The target was a bacterial spermidine synthase, or possibly one domain of it: MKAQIYNWHGWCGETEPDRLRAYYLEALAACGFKVLRIAEHYFTPQGYTALFLLAESHFAIHTFPEHSRTYLELSSCVPLPFARFTADFTADTTPNP

The starting design was a 76-residue minibinder: GSHSLSLEEALRIVDEVAEKYGASPEIKRLLRREAERLLHAMEALLAHMSPEEAAEIIREVLERTAEALVEEERAQ

Folding the sequences together gives this model.
């Protein structure tokens, strides 16, 4: 089997950092990823970036509240969890209040 | 403040990791691309961490990725 790194990116409408972090901690785990730690920063006056360190790659969150959208990236060398994540992804990661 | 971690510095980490894990030339190429992607993904964070902290993060990701890729290649 040939070694590969799989890459994905997407946009969603949720911009609240705590909701994004909680949702993607659970979503990544449900797909079979192991999140080892998170490096994050809250920007002034707004914006949030997080890097989730995974056992075999990374996931990133970049919020743009001024544009009501969030950019997401996933890089992984494990094909089945990657395929599950991309199949399950939805642009609306949290319910409306 | 201090300089942000450069691509050259990140690629030196790739060289060290590739050697440590016995990465094939193909795997080393994958690791270099991953380092570029990782640096891009953390670009906004780099201004808020020391170059040493950034290097630690990049090295951790690359070592785990290298180990997984080498294991997958040997398991064929």
């Amino acid at each position: 089997m040939k070694a590969q790194i799989y890459n994905w990116h997407g946009w969603c409408g949720e911009t609240e950092p705590d909701r994004l972090r909680a949702y993607y901690l659970e979503a990544l785990a449900a797909c079979g990823f192991k999140v080892l730690r998170i490096a994050e920063h809250y920007f002034t006056p707004q914006g949030y970036t997080a890097l989730f360190l995974l056992a075999e790659s990374h996931f990133a969150i970049h919020t743009f509240p001024e544009h009501s959208r969030t950019y997401l990236e996933l890089s992984s060398c494990v094909p089945l969890p990657f395929a599950r994540f991309t199949a399950d992804f939805t642009a609306d990661t949290t319910p409306n209040p | 403040g201090s300089h942000s971690l450069s691509l050259e510095e990140a690629l030196r980490i790739v060289d060290e990791v590739a050697e440590k894990y016995g990465a094939s030339p193909e795997i080393k190429r994958l690791l270099r691309r991953e380092a570029e992607r990782l640096l891009h993904a953390m670009e906004a964070l780099l201004a808020h961490m020391s170059p040493e902290e950034a290097a630690e993060i990049i090295r951790e990701v690359l070592e785990r990725t290298a180990e997984a890729l080498v294991e997958e290649e040997r398991a064929q």

The binder's second and third helices lay across the target's strands, covering L51, L53 and H58. Around them sat the target's N-terminal residues, L36 and R37, and loops carrying F43, E56 and C77. All structures and effects here came from computational predictions of the interface, not from measurements.

Each variant carried two swaps in the binder and was compared with the reference, the best design up to that point.

## Variant 1

L38E/A68V was predicted to weaken binding sharply. L38 had packed against target L51 and H58, and A68 against target E56. The variant had no reliable placement, but burying a charge beside L51 would plausibly be costly.

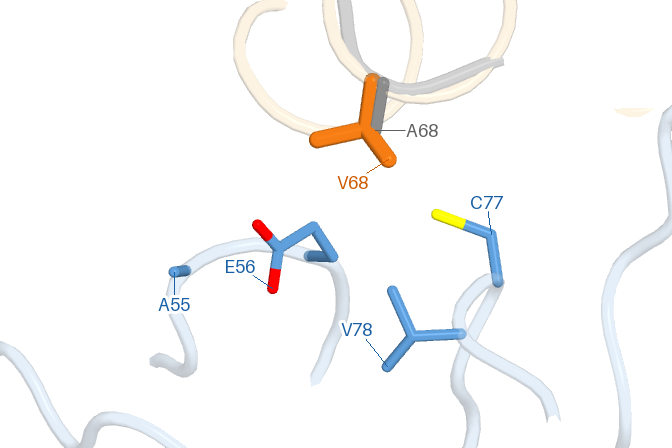
A68V laid onto the earlier pose near target E56, C77 and V78, with the old side chain gray, the new one orange and target residues blue. Each close-up shows one of several predicted models, with close polar atoms joined by dashes; only those that persist from model to model count as bonds in the text.

## Variant 2

According to the prediction, L38S/E60M made the binder much worse at holding the target. No convincing complex emerged. Serine offered little to replace leucine's packing, and methionine could not reproduce E60's salt bridge to target R37.

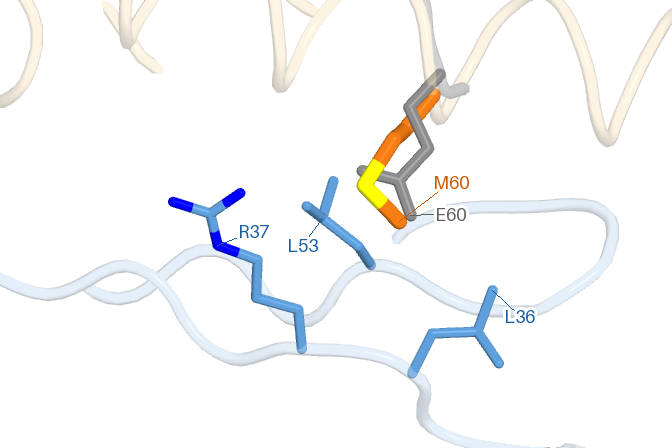
E60M with target L36, R37 and L53.

## Variant 3

E60Y/T65N likely disfavored complex formation, by a wide computed margin. Y60 packed on target L36, which binder R64 stopped touching, and N65 settled against target C77. These contacts apparently could not repay the lost salt bridge.

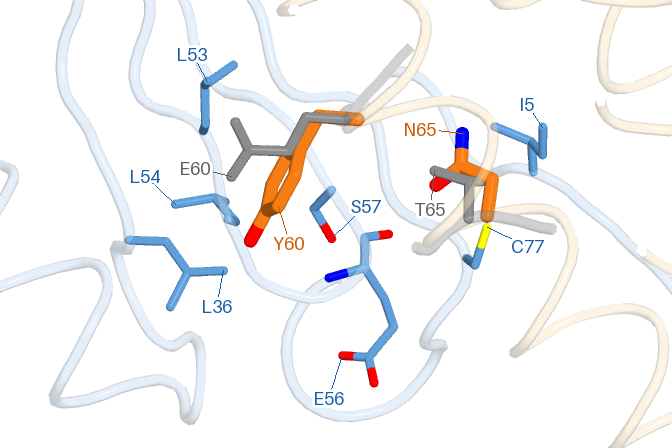
T65N and E60Y with target residues including L36, L53 and C77.

## Variant 4

R37F/E60I greatly weakened predicted binding, leaving the binder's position uncertain. Neither hydrophobic side chain could supply the original polar links, binder R37's hydrogen bond to target N7 and E60's salt bridge.

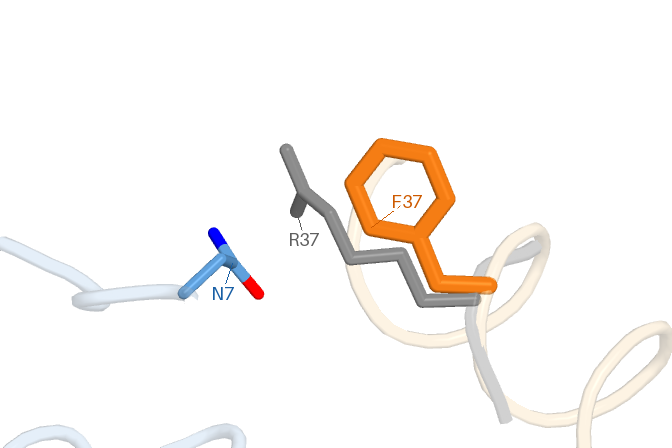
R37F laid onto the earlier pose beside target N7.

## Variant 5

In the model, E34N/M42V made the binder worse at holding the target. The shorter N34 kept its contact with target I5 and hydrogen bond to S75, but lost the bond to H58. V42 still touched target L51, so reduced reach at 34 was one possible cause.

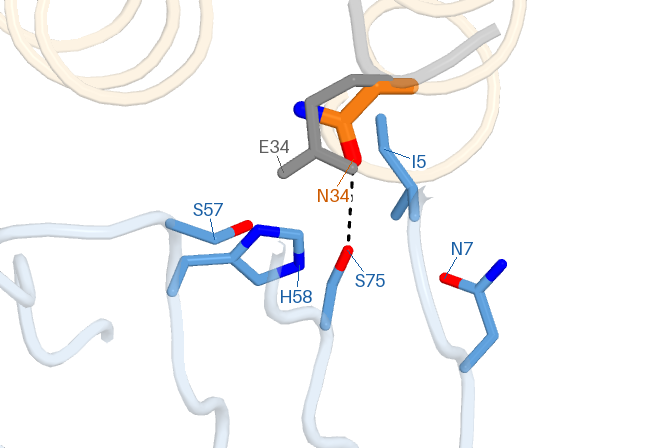
E34N with target residues including I5, H58 and S75.

## Variant 6

M42S/A44W was predicted to disfavor complex formation. S42 only grazed target L51, where methionine had packed. W44 kept target F43 and traded T49 for H62, while binder L45 lost target H41, perhaps displaced by the bulky ring.

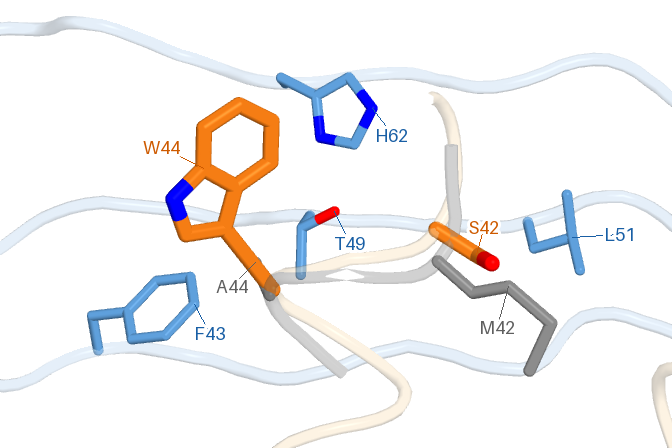
A44W and M42S with target F43, T49, L51 and H62.

## Variant 7

E26L/L69N weakened modelled binding severely, and no dependable pose remained. E26 had only brushed target K2, whereas L69 had nestled against target A3, I5 and C77. A polar amide seemed a poor match for that nonpolar patch.

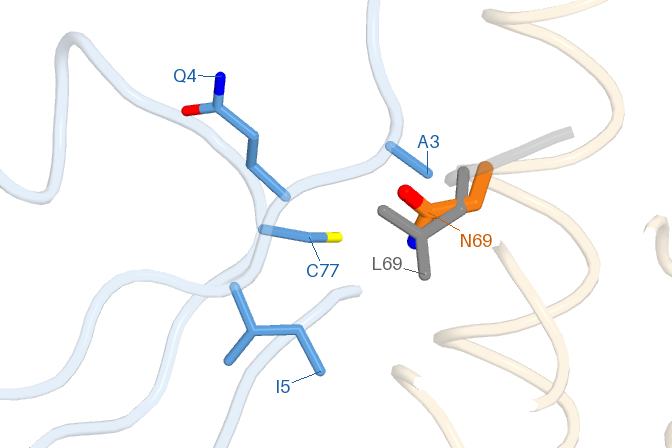
L69N with target A3, Q4, I5 and C77.

## Variant 8

According to the prediction, R37H/E73Y loosened the binder's hold. H37 still hydrogen-bonded to target N7 but no longer packed against it, suggesting that arginine's long stem mattered too. Y73 added only glancing contact with target M1 and A3.

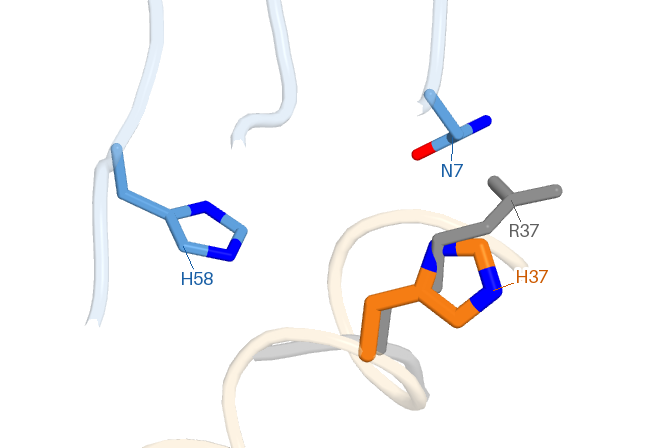
R37H with target N7 and H58.

## Variant 9

R37K/E60L strongly disfavored complex formation in the model. K37 packed on target N7 without the hydrogen bond, and L60 gave up the salt bridge while hardly reaching target L36 and L53. A new hydrogen bond from binder R64 to the backbone of target A55 did not rescue it.

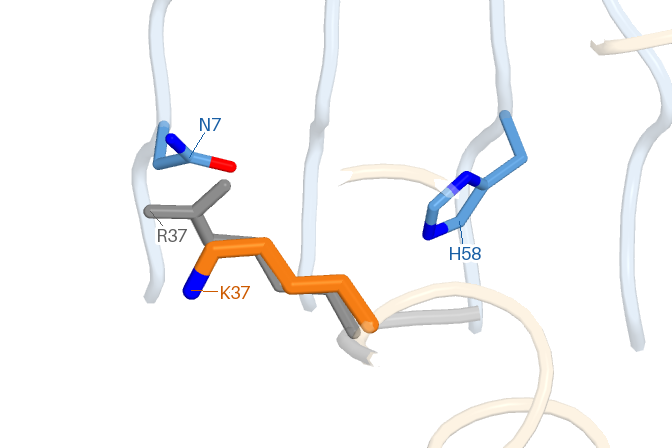
R37K with target N7 and H58.

## Variant 10

E34S/A41L was expected to weaken binding greatly, with no clear docking position. Serine was probably too short to bridge target H58 and S75 as E34 had. A41 had lightly touched target T49, H58, A60, H62 and E73, so leucine may have overfilled the space.

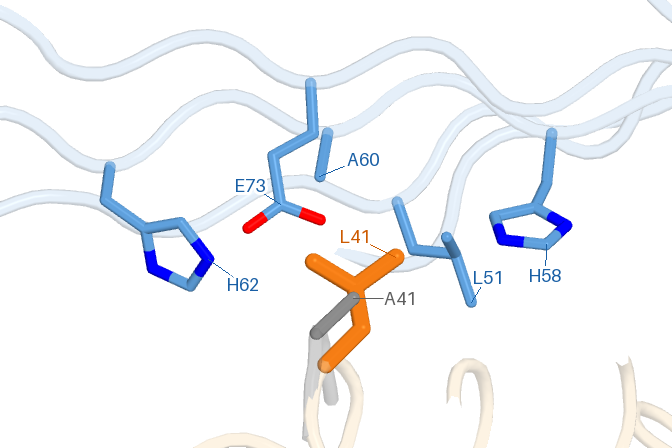
A41L with target residues including H58, A60 and H62.

## Variant 11

By the prediction, L30F/R37Y made the binder far worse at holding the target. L30 had lain along target A3, Q4 and I5, and binder R37 against target N7. The rigid rings may have fitted poorly, though the pose was too uncertain to tell.

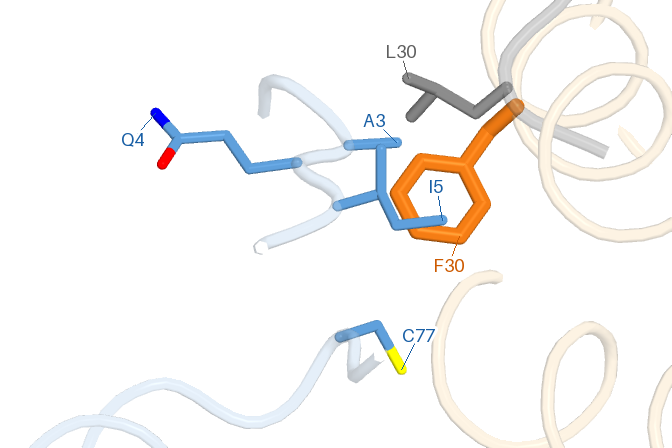
L30F with target A3, Q4, I5 and C77.

## Variant 12

H48S/Q76F likely disfavored the complex heavily, as no trustworthy arrangement was predicted. Q76 had scarcely touched the target. H48, in a binder loop, had hydrogen-bonded to target H41 and packed on H41 and F43, a span serine probably could not cover.

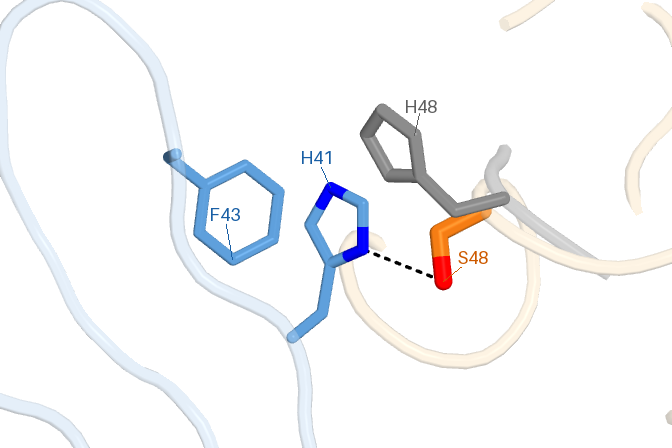
H48S with target H41 and F43.

## Variant 13

A44P/A68R improved predicted binding. P44 kept alanine's contacts with target F43 and T49 and added H62. R68 went beyond packing on target E56 to form a salt bridge with it and reach C77 and V78. Either the compact ring or the complementary charge could have helped, and both entered the reference.

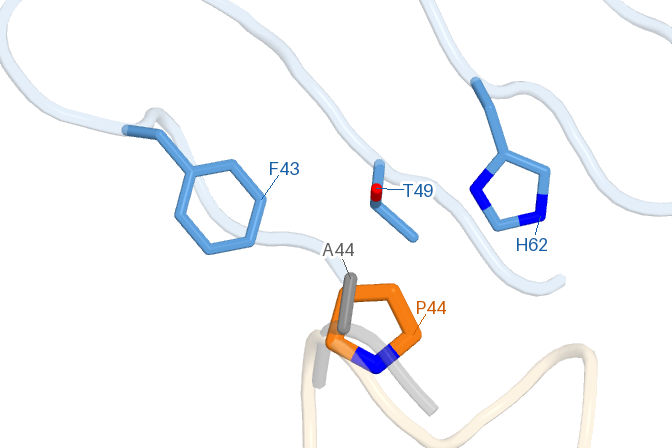
A44P with target F43, T49 and H62.

## Variant 14

According to the prediction, L38H/L45N left the binder much worse at holding the target, without a credible pose. Both swaps put polar groups where leucines had covered the strands, L38 over target L51 and H58, and L45 over target A39, E40, H41 and T49.

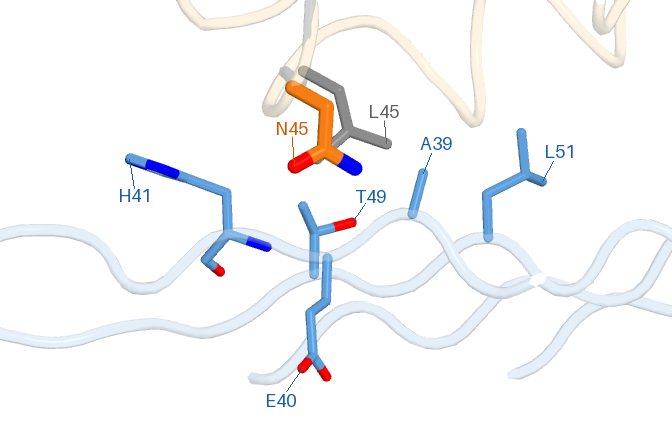
L45N with target residues including A39, H41 and T49.

## Variant 15

L38I/V61H favored complex formation in the model. I38 preserved the packing on target L51 and H58. Where V61 had touched only target S57, H61 also reached L53 and H58, hydrogen-bonding to the latter. This may have outweighed binder H48's lost bond to target H41. The variant became the reference.

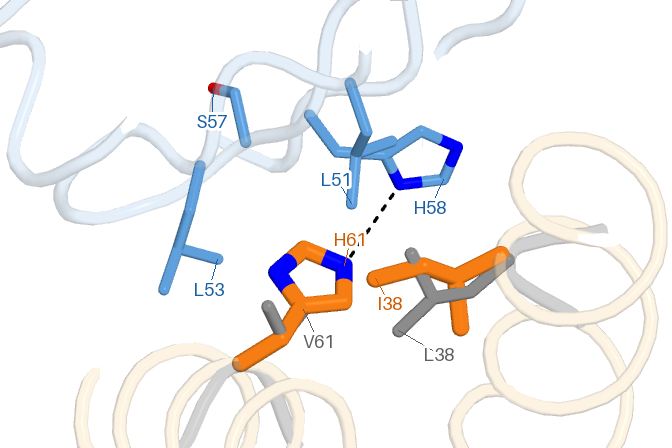
V61H and L38I with target L51, L53, S57 and H58.

## Variant 16

R37Y/L45F sharply weakened predicted binding. F45 extended leucine's footprint to target A50 and L51, but Y37 lost the hydrogen bond to target N7, and H61 lost its bond to target H58. Broader packing apparently did not compensate.

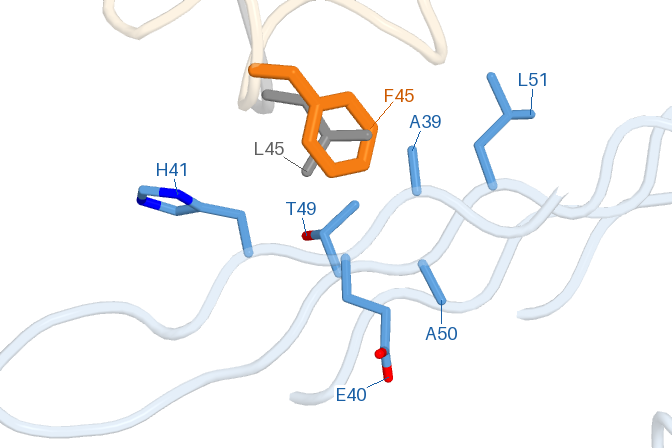
L45F with target residues including T49, A50 and L51.

## Variant 17

According to the prediction, I38L/T65V made the binder no better or worse at holding the target. L38 covered the same target residues as isoleucine, and V65 picked up target E56. H61 lost its hydrogen bond while binder E53 gained a salt bridge to target R37, possibly an even trade. The reference stayed.

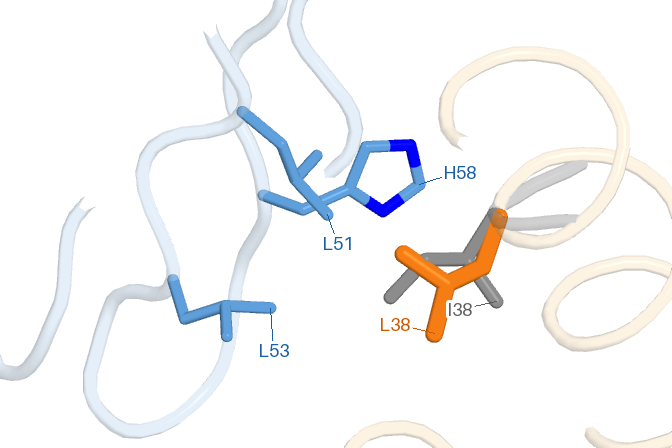
I38L with target L51, L53 and H58.

## Variant 18

E60N/R64M was predicted to disfavor complex formation. M64 retained arginine's packing on target L36 and A55. E60 had by now been packing on target L53 rather than forming a salt bridge, and N60 made no lasting contact. H61 also let go of target L53 and H58, which may have contributed.

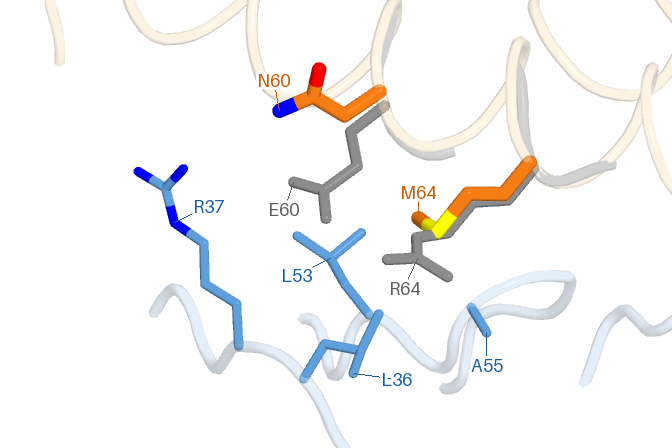
R64M and E60N with target L36, R37, L53 and A55.

## Variant 19

E34Q/E72Q improved modelled binding, and both swaps were kept. Q34 held target I5 and S75 but, like N34, lost the bond to H58. Where E72 had skimmed target M1, Q72 packed on M1 and A3 and hydrogen-bonded to the backbone of C77, perhaps because an amide can donate hydrogen bonds. Binder E53 also paired with target R37.

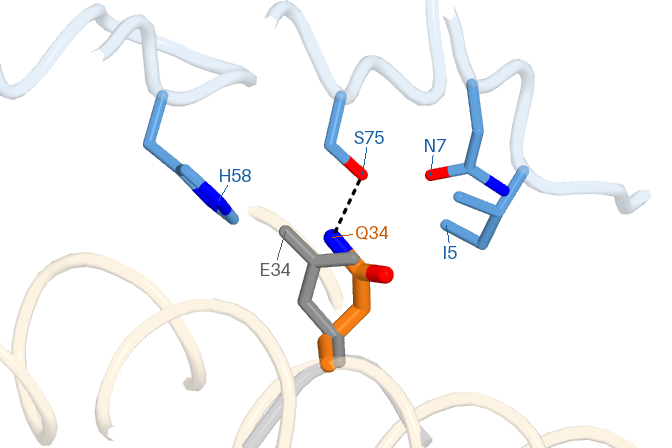
E34Q with target I5, N7, H58 and S75.

## The overall design

The best design combined E34Q/L38I/A44P/V61H/A68R/E72Q and was predicted to bind far better than the start, with a confidently modelled interface: GSHSLSLEEALRIVDEVAEKYGASPEIKRLLRRQAERILHAMEPLLAHMSPEEAAEIIREHLERTAERLVEQERAQ

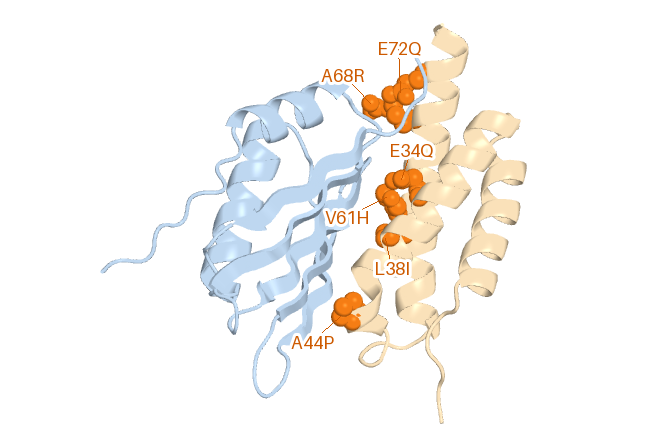
The final complex, with the target pale blue, the binder pale orange and the changed side chains as orange spheres.

Since swaps came in pairs, individual preferences remained inferences. The predictions favored a nonpolar core on the binder: isoleucine or leucine at 38 and methionine at 42 over target L51, leucine at 45 across the strands, and leucines at 30 and 69 beside target I5. Compact residues suited 41 and 44, with H48 resting on target H41 and F43.

Around that core, they favored polar side chains with enough reach: glutamine at 34 for target S75, arginine at 37 for N7, histidine at 61 for H58, arginine at 68 for E56, and glutamine at 72 for the C77 backbone. Binder E53 and E60 faced target R37 and L53, respectively.

The changes to avoid were polar replacements in the core, aromatic bulk at 30, 44 or 45, and the loss of binder R37 or E60. Every variant that replaced either of those two residues was predicted to bind worse.